The target is a DUF3237 family protein from Lactobacillaceae, or possibly one domain of it.

Target sequence: MHNEFFLKMNIKLGEPLVIGQTDQGLFKVIPIIGGNFRGKLTGKVLAFGGDFNYRYDDCYSQAHARYILECEKECLYVDNTIDVDKNKSLLTHLHFTCDKNGKFGDFNYRTFLGKLVSGDKESVIIEVYEVKDNDK

Starting minibinder sequence: SKYRVIEEAKKIVEENGLELKANVEKYNGDSYDYWFAILDKDGKTLAYIEIEVPDDEDISEEEVYSKVLAEFKEAFDAFLAEYNQ

Co-folded model of the target and the binder:
């Protein structure tokens, strides 16, 4: 089993919408307002979606981002989640949902891993890798 | 400017009947990330070239231009050799 580079995404963020403290942590929604991606595919991040984020403390949080990529006139829906421990590598669970009859329909059954490689209040960079068998 | 090398790369790619999407971004505070996506006429990505340059005040814009262009040409020529087989 090995990882193969697939995409690098530059995801632009809007101002956080802070909902407030809950029993599950400080809840906020961070809008996704655009961006680009490149690699095995090249295109743009649509200005829809957001990161639904719970902050537990200085070290631990949970991020769940849902957004849309546009490539070759088709849309790919992205579901990307991470349980953050800032003392560890920031790997994410990333899945694409695509039209089964479109150019990217096989993506629905492929295995991807995300890596949060940098970020600030204006953008995040996520590298996407495809997990493959060693005999492929 | 940082975009001068991208304009030159675009000429090189288009002279070979292909399309280029490219930009330069700073995402970690220590370096600039130049990226070049080589596309066919249908928008399919054929090759991806990424060149990272330190954000160093002692490196002139001309030195960055020369470095990035040389590395781009090397990668693009390697791509063309395989693509044209």
């Amino acid at each position: 089993m090995h990882n193969e580079f697939f995409l690098k995404m530059n995801i632009k963020l809007g101002e956080p919408l802070v909902i407030g403290q809950t029993d599950q942590g400080l809840f906020k929604v961070i809008p996704i307002i655009g961006g680009n991606f490149r690699g095995k595919l090249t295109g743009k991040v649509l200005a829809f979606g957001g990161d639904f984020n719970y902050r537990y403390d200085d070290c631990y949080s949970q991020a769940h981002a849902r957004y849309i990529l546009e490539c070759e006139k088709e849309c790919l829906y992205v579901d990307n989640t991470i349980d953050v421990d800032k003392n560890k590598s920031l790997l994410t669970h990333l899945h694409f949902t695509c039209d089964k009859n479109g150019k990217f329909g096989d993506f629905n059954y492929r295995t991807f891993l995300g890596k949060l490689v940098s970020g600030d209040k204006e953008s995040v960079i996520i590298e996407v890798y495809e997990v493959k068998d060693n005999d492929k | 400017s940082k975009y001068r090398v991208i304009e030159e790369a675009k000429k090189i790619v288009e002279e070979n009947g292909l399309e280029l999407k490219a930009n330069v971004e700073k995402y970690n505070g220590d370096s600039y990330d130049y990226w070049f996506a080589i596309l066919d006429k249908d928008g399919k990505t054929l090759a991806y070239i990424e060149i990272e340059v330190p954000d160093d005040e002692d490196i002139s814009e001309e030195e960055v231009y020369s470095k990035v262009l040389a590395e781009f040409k090397e990668a693009f020529d390697a791509f063309l050799a395989e693509y044209n087989q």

All structures and binding effects described here come from computation, and experiments would be needed to confirm them.

Relative to the starting design, A37S strengthens the predicted association with the target. In the binder's second strand, A37 rests against target T42. Serine keeps that contact and adds a hydrogen bond to the same residue. The gain probably comes from giving the polar threonine a partner while adding very little bulk. This variant becomes the template, the best design so far, on which further changes are made and against which they are judged.

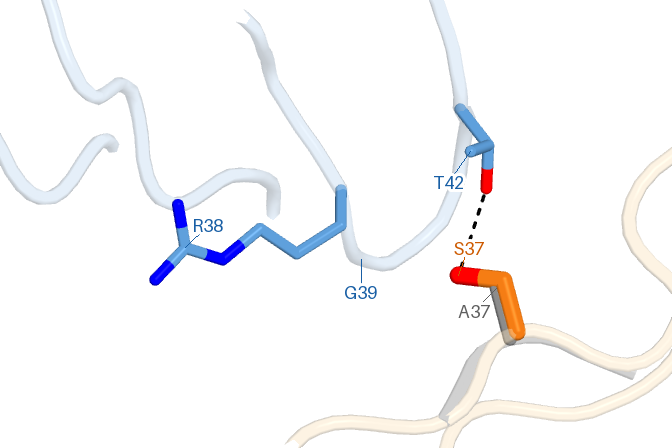
A37S beside target R38, G39 and T42, with the old side chain in gray, the new one in orange and the target's residues in blue. In every panel, a dashed line is a polar contact in that particular model; the discussion ignores those that don't recur across predictions.

Bearing K44E + T45P, the binder is predicted to bind far less strongly. In the template, binder K44 only grazes target E72, while its loop neighbour T45 lies against target K40 and hydrogen-bonds to T42, including its backbone. The variant cannot be placed reliably on the target, so its contacts are unknown. Proline removes the hydroxyl and constrains the loop, and glutamate may be repelled by E72, but their effects cannot be separated.

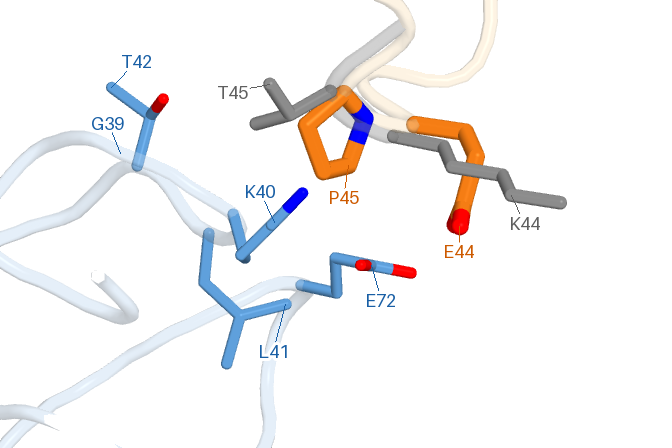
K44E + T45P, laid onto the earlier design's pose, with target G39, K40, L41, T42 and E72.

With K21A + E25D, both in the binder's first strand, modelled binding is tighter. Alanine gives up most of the contact that K21 makes with target T42. At position 25, aspartate preserves the salt bridge to target R38 and the hydrogen bond to N10, trading the bond to N36 for contact with I125. Nearby, binder Y27 settles against target K8, and binder N28 gains a hydrogen bond to target S118. A shorter acid may let the strand sit closer, although neither change can be credited alone. Both enter the template.

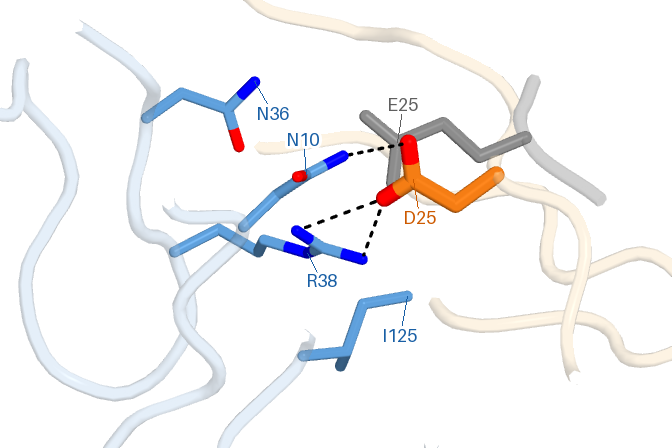
E25D among target N10, N36, R38 and I125.

Carrying D25E + S37A, the binder is greatly impaired in predicted binding. Glutamate still engages target N10 and R38 but loses I125, alanine touches target T42 without a hydrogen bond, and binder N28 loses a hydrogen bond to target S118. These losses are consistent with a preference for the shorter acid and the small hydroxyl, though the share of each is unresolved.

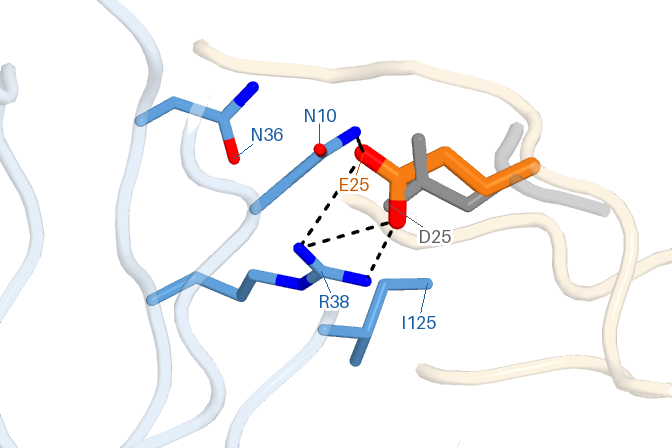
D25E with target N10, N36, R38 and I125.

Against the target, the D25W variant is predicted to perform far worse than the template. Binder D25 fits among target N10, R38 and I125, whereas with tryptophan no dependable binding arrangement emerges. A large, neutral ring cannot form the salt bridge and may also crowd a site that suits a short side chain.

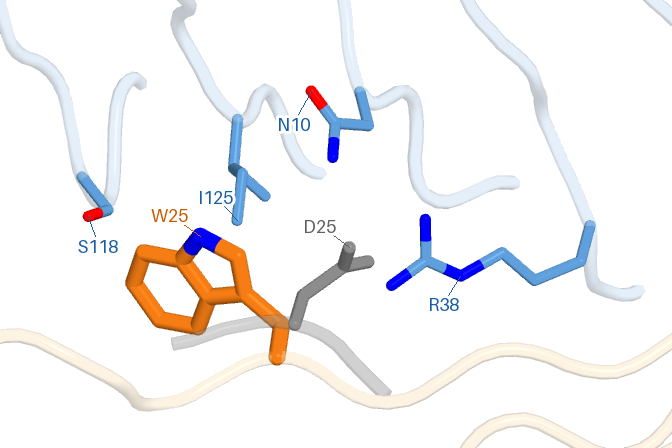
D25W, laid onto the earlier design's pose, with target N10, R38, S118 and I125.

Relative to the template, Y27M strengthens the computed association. In the binder's first strand, Y27 hydrogen-bonds to target K8 and lies against both K8 and I125. Methionine leaves K8, keeps I125 and makes contact with S118. Giving up a hydrogen bond is therefore not always costly, and here a flexible, nonpolar chain may follow the surface better than a rigid ring. M27 is carried forward.

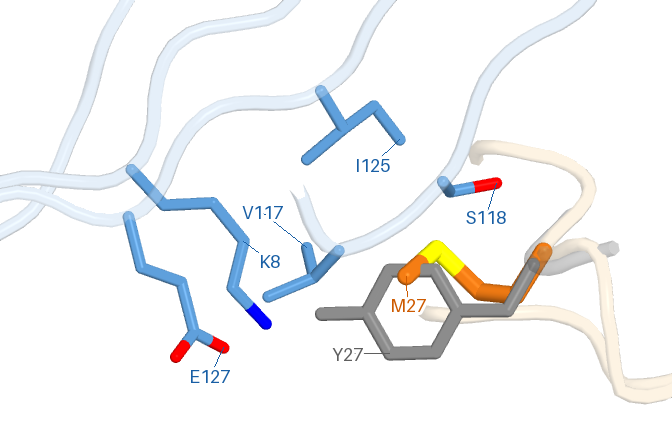
Y27M near target K8, V117, S118, I125 and E127.

Bearing D25Q, the binder is expected to bind much less strongly. Glutamine retains the hydrogen bond to target N10 but loses the R38 salt bridge and the close fit against N10 and I125. Binder N28 also lets go of the backbone of target G119. Since glutamine is both neutral and longer than aspartate, charge and length may each matter, in keeping with the glutamate and tryptophan variants.

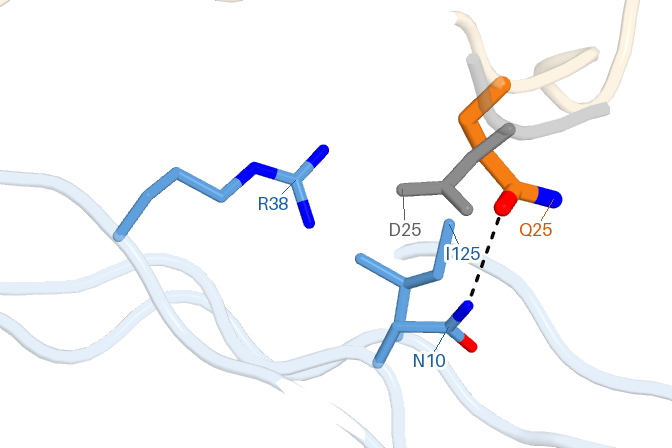
D25Q with target N10, R38 and I125.

With N28L, modelled binding is looser. Binder N28, in the loop after the first strand, hydrogen-bonds to target S118 and to the backbone of G119. Leucine preserves the main-chain hydrogen bond to S118 and still leans on that residue, but the other polar links disappear. Although similar in size, it has no amide, which probably explains the decline.

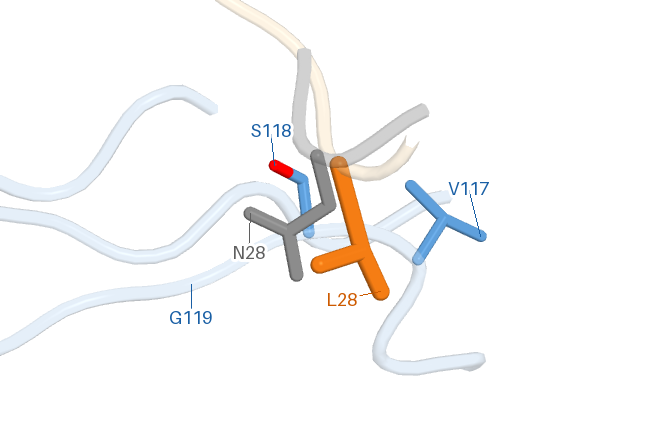
N28L beside target V117, S118 and G119.

Carrying D33P, the binder is severely impaired in predicted binding. From the second strand, binder D33 forms salt bridges with target K8 and R38, whereas proline merely brushes K8. Binder D25 picks up a salt bridge to K8 but loses its N10 hydrogen bond, and both D25 and M27 come away from target I125. The missing charge is a likely cause, perhaps compounded by proline's poor fit in a strand.

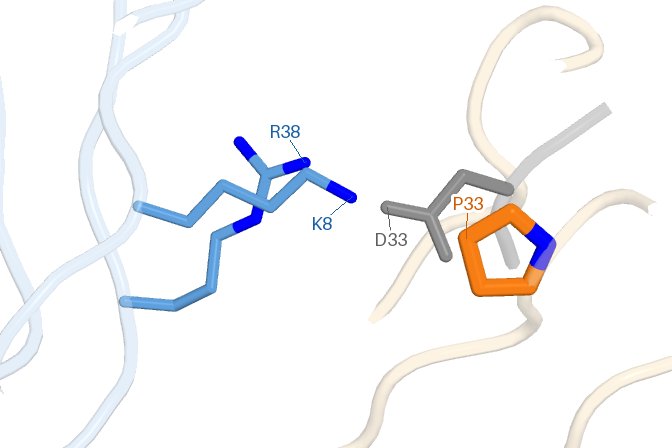
D33P with target K8 and R38.

Against the target, the M27L variant is predicted to perform worse than the template. Binder M27 nestles against target S118 and I125, while leucine scarcely reaches either. Hydrophobicity alone thus seems insufficient. Taken with the tyrosine result, this suggests that methionine's long, unbranched shape is what suits the site.

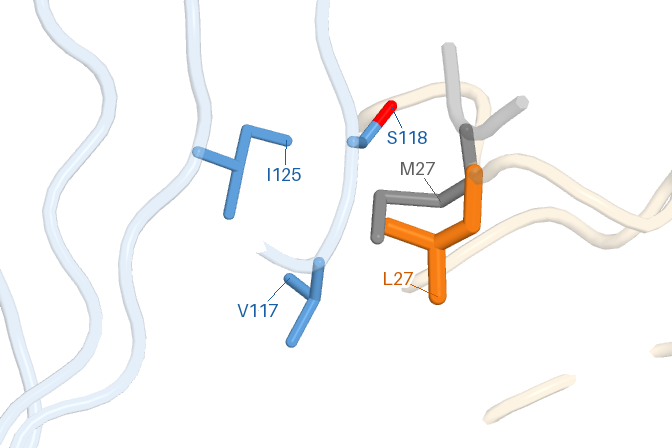
M27L near target V117, S118 and I125.

Relative to the template, D33Y + Y48L greatly weakens the computed association. Tyrosine at binder position 33 forfeits the salt bridges to target K8 and R38 and only skims R38. In the binder's third strand, Y48 covers target F5, R38 and G39, of which leucine keeps only R38. Binder E50 switches its salt bridge from K8 to R38, and binder N28 loses its bond to target G119. Charge pairing and surface coverage both suffer, so neither change can be singled out.

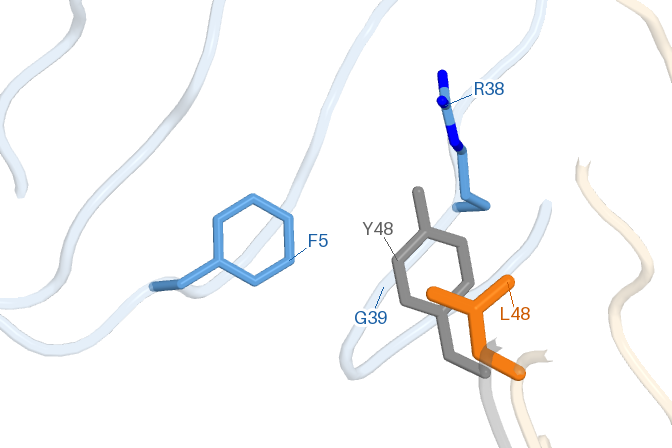
Y48L with target F5, R38 and G39.

Bearing T45N, the binder is predicted to bind far less strongly. Asparagine in this binder loop keeps a hydrogen bond to target T42, adds one to the backbone of G39 and touches K40 and L41, but it loses threonine's bond to the T42 backbone. The new contacts look ample and do not readily explain so large a decline. The particular geometry of threonine against T42 may be what counts.

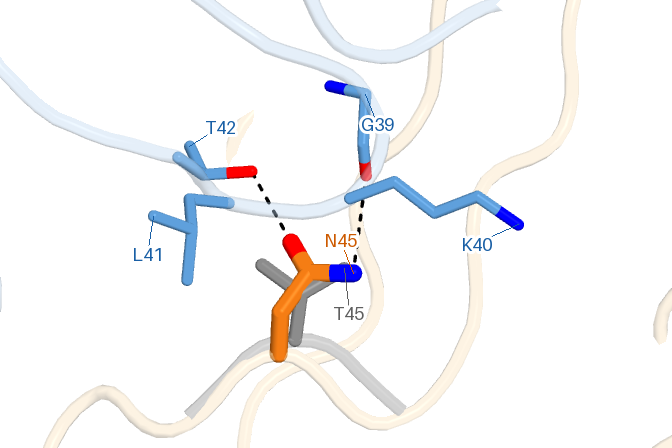
T45N beside target G39, K40, L41 and T42.

With Y48V, modelled binding is much looser. Valine still meets target R38 and G39 but falls short of F5, and binder N28 loses its main-chain hydrogen bond to target S118. The F5 contact is also absent with leucine, but here position 48 changes alone. This suggests that the reach and broad face of the tyrosine ring help to seat the binder.

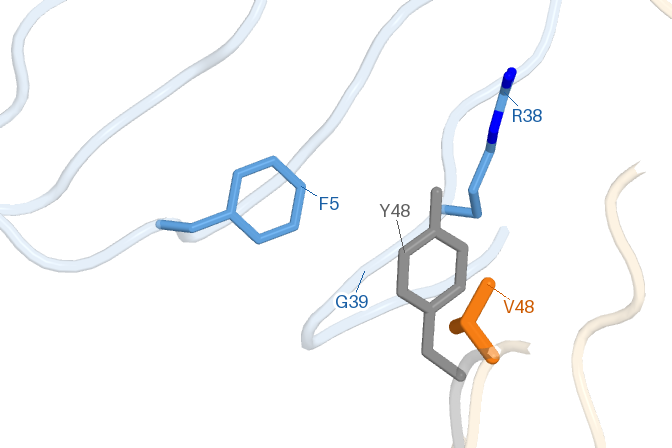
Y48V with target F5, R38 and G39.

Carrying Y48R, the binder is heavily impaired in predicted binding. No trustworthy placement is found, leaving nothing to compare with the contacts of Y48 on target F5, R38 and G39. Arginine has length but no aromatic ring, and it would probably bring a positive charge close to target R38 and K40.

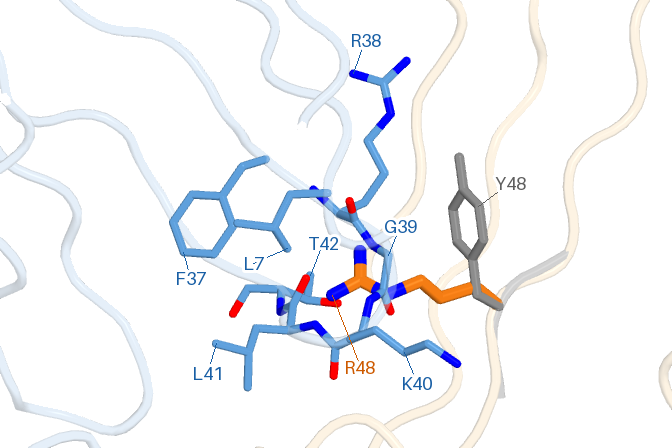
Y48R, laid onto the earlier design's pose, with target L7, F37, R38, G39, K40, L41 and T42.

Against the target, the D33T variant is predicted to perform far worse than the template. Threonine makes no lasting contact in place of the salt bridges to target K8 and R38. Binder M27 gains contact with K8, but binder D25 loses target I125 and binder N28 loses its hydrogen bonds to target S118. Because threonine is well suited to strands, the result points to the missing negative charge, a feature shared by the proline and tyrosine variants.

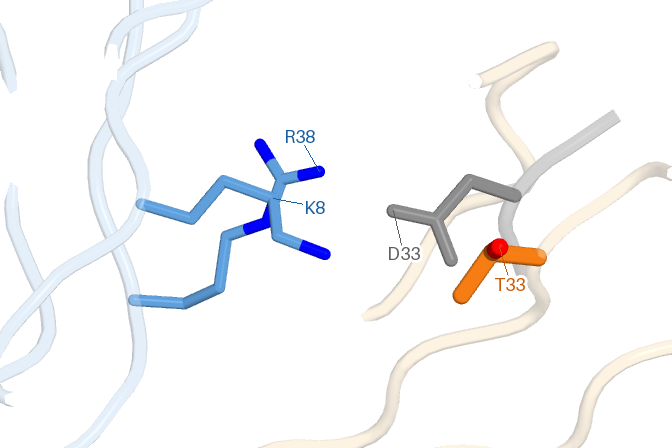
D33T with target K8 and R38.

Relative to the template, N28D + T45A weakens the computed association. Aspartate at binder position 28 still touches and hydrogen-bonds to target S118, but the main-chain bond to S118 and the bond to G119 are gone. Alanine at binder position 45 exchanges the hydrogen bonds to target T42 for contact with L41, and binder K44 comes to rest against target E72. Both loops give up polar links, and either could account for the loss.

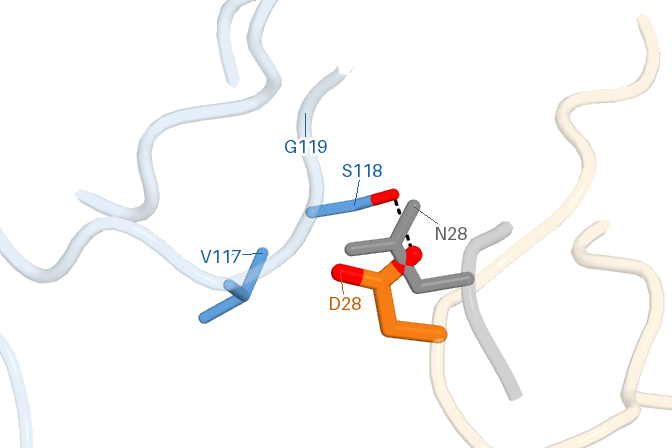
N28D beside target V117, S118 and G119.

The best design overall is the template carrying K21A + E25D + Y27M + A37S. It is predicted to bind far better than the starting design, and its interface is modelled with confidence.

Final sequence: SKYRVIEEAKKIVEENGLELAANVDKMNGDSYDYWFSILDKDGKTLAYIEIEVPDDEDISEEEVYSKVLAEFKEAFDAFLAEYNQ

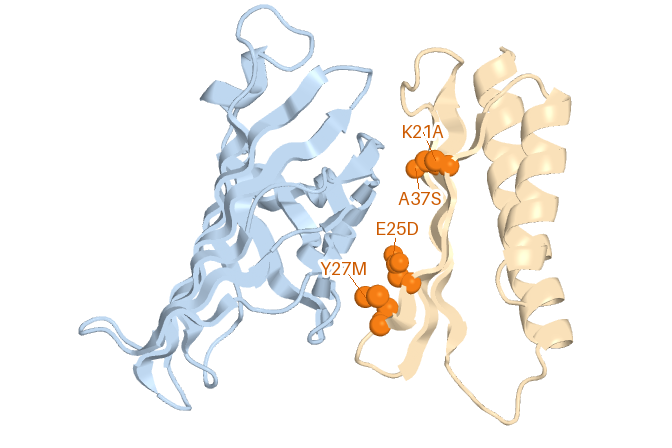
The whole final complex, with the target in pale blue, the binder in pale orange and the side chains that differ from the start as orange spheres.

For this target, the predictions favor acidic side chains facing its basic residues K8 and R38. Binder D33 pairs with both, and D25 pairs with R38 while fitting against N10 and I125. Binder E50 also pairs with K8, although it is never varied. Around these charges, the preferred binder residues are an aromatic Y48 across target F5, R38 and G39, and a flexible M27 against target S118 and I125. Binder W35, on target N36 and R38, and L39, on target T42, add further contact but are likewise untested.

At the polar sites, the predictions favor small hydrogen-bonding groups: the hydroxyls of binder S37 and T45 for target T42, and the amide of binder N28 for target S118 and G119. They argue against neutral residues at binder positions 25 and 33, bulk at 25, smaller aliphatic residues or arginine at 48, leucine at 27 or 28, and asparagine at 45. A side chain that fits its particular partner in length, shape and charge tends to fare better than one that simply touches more of the target.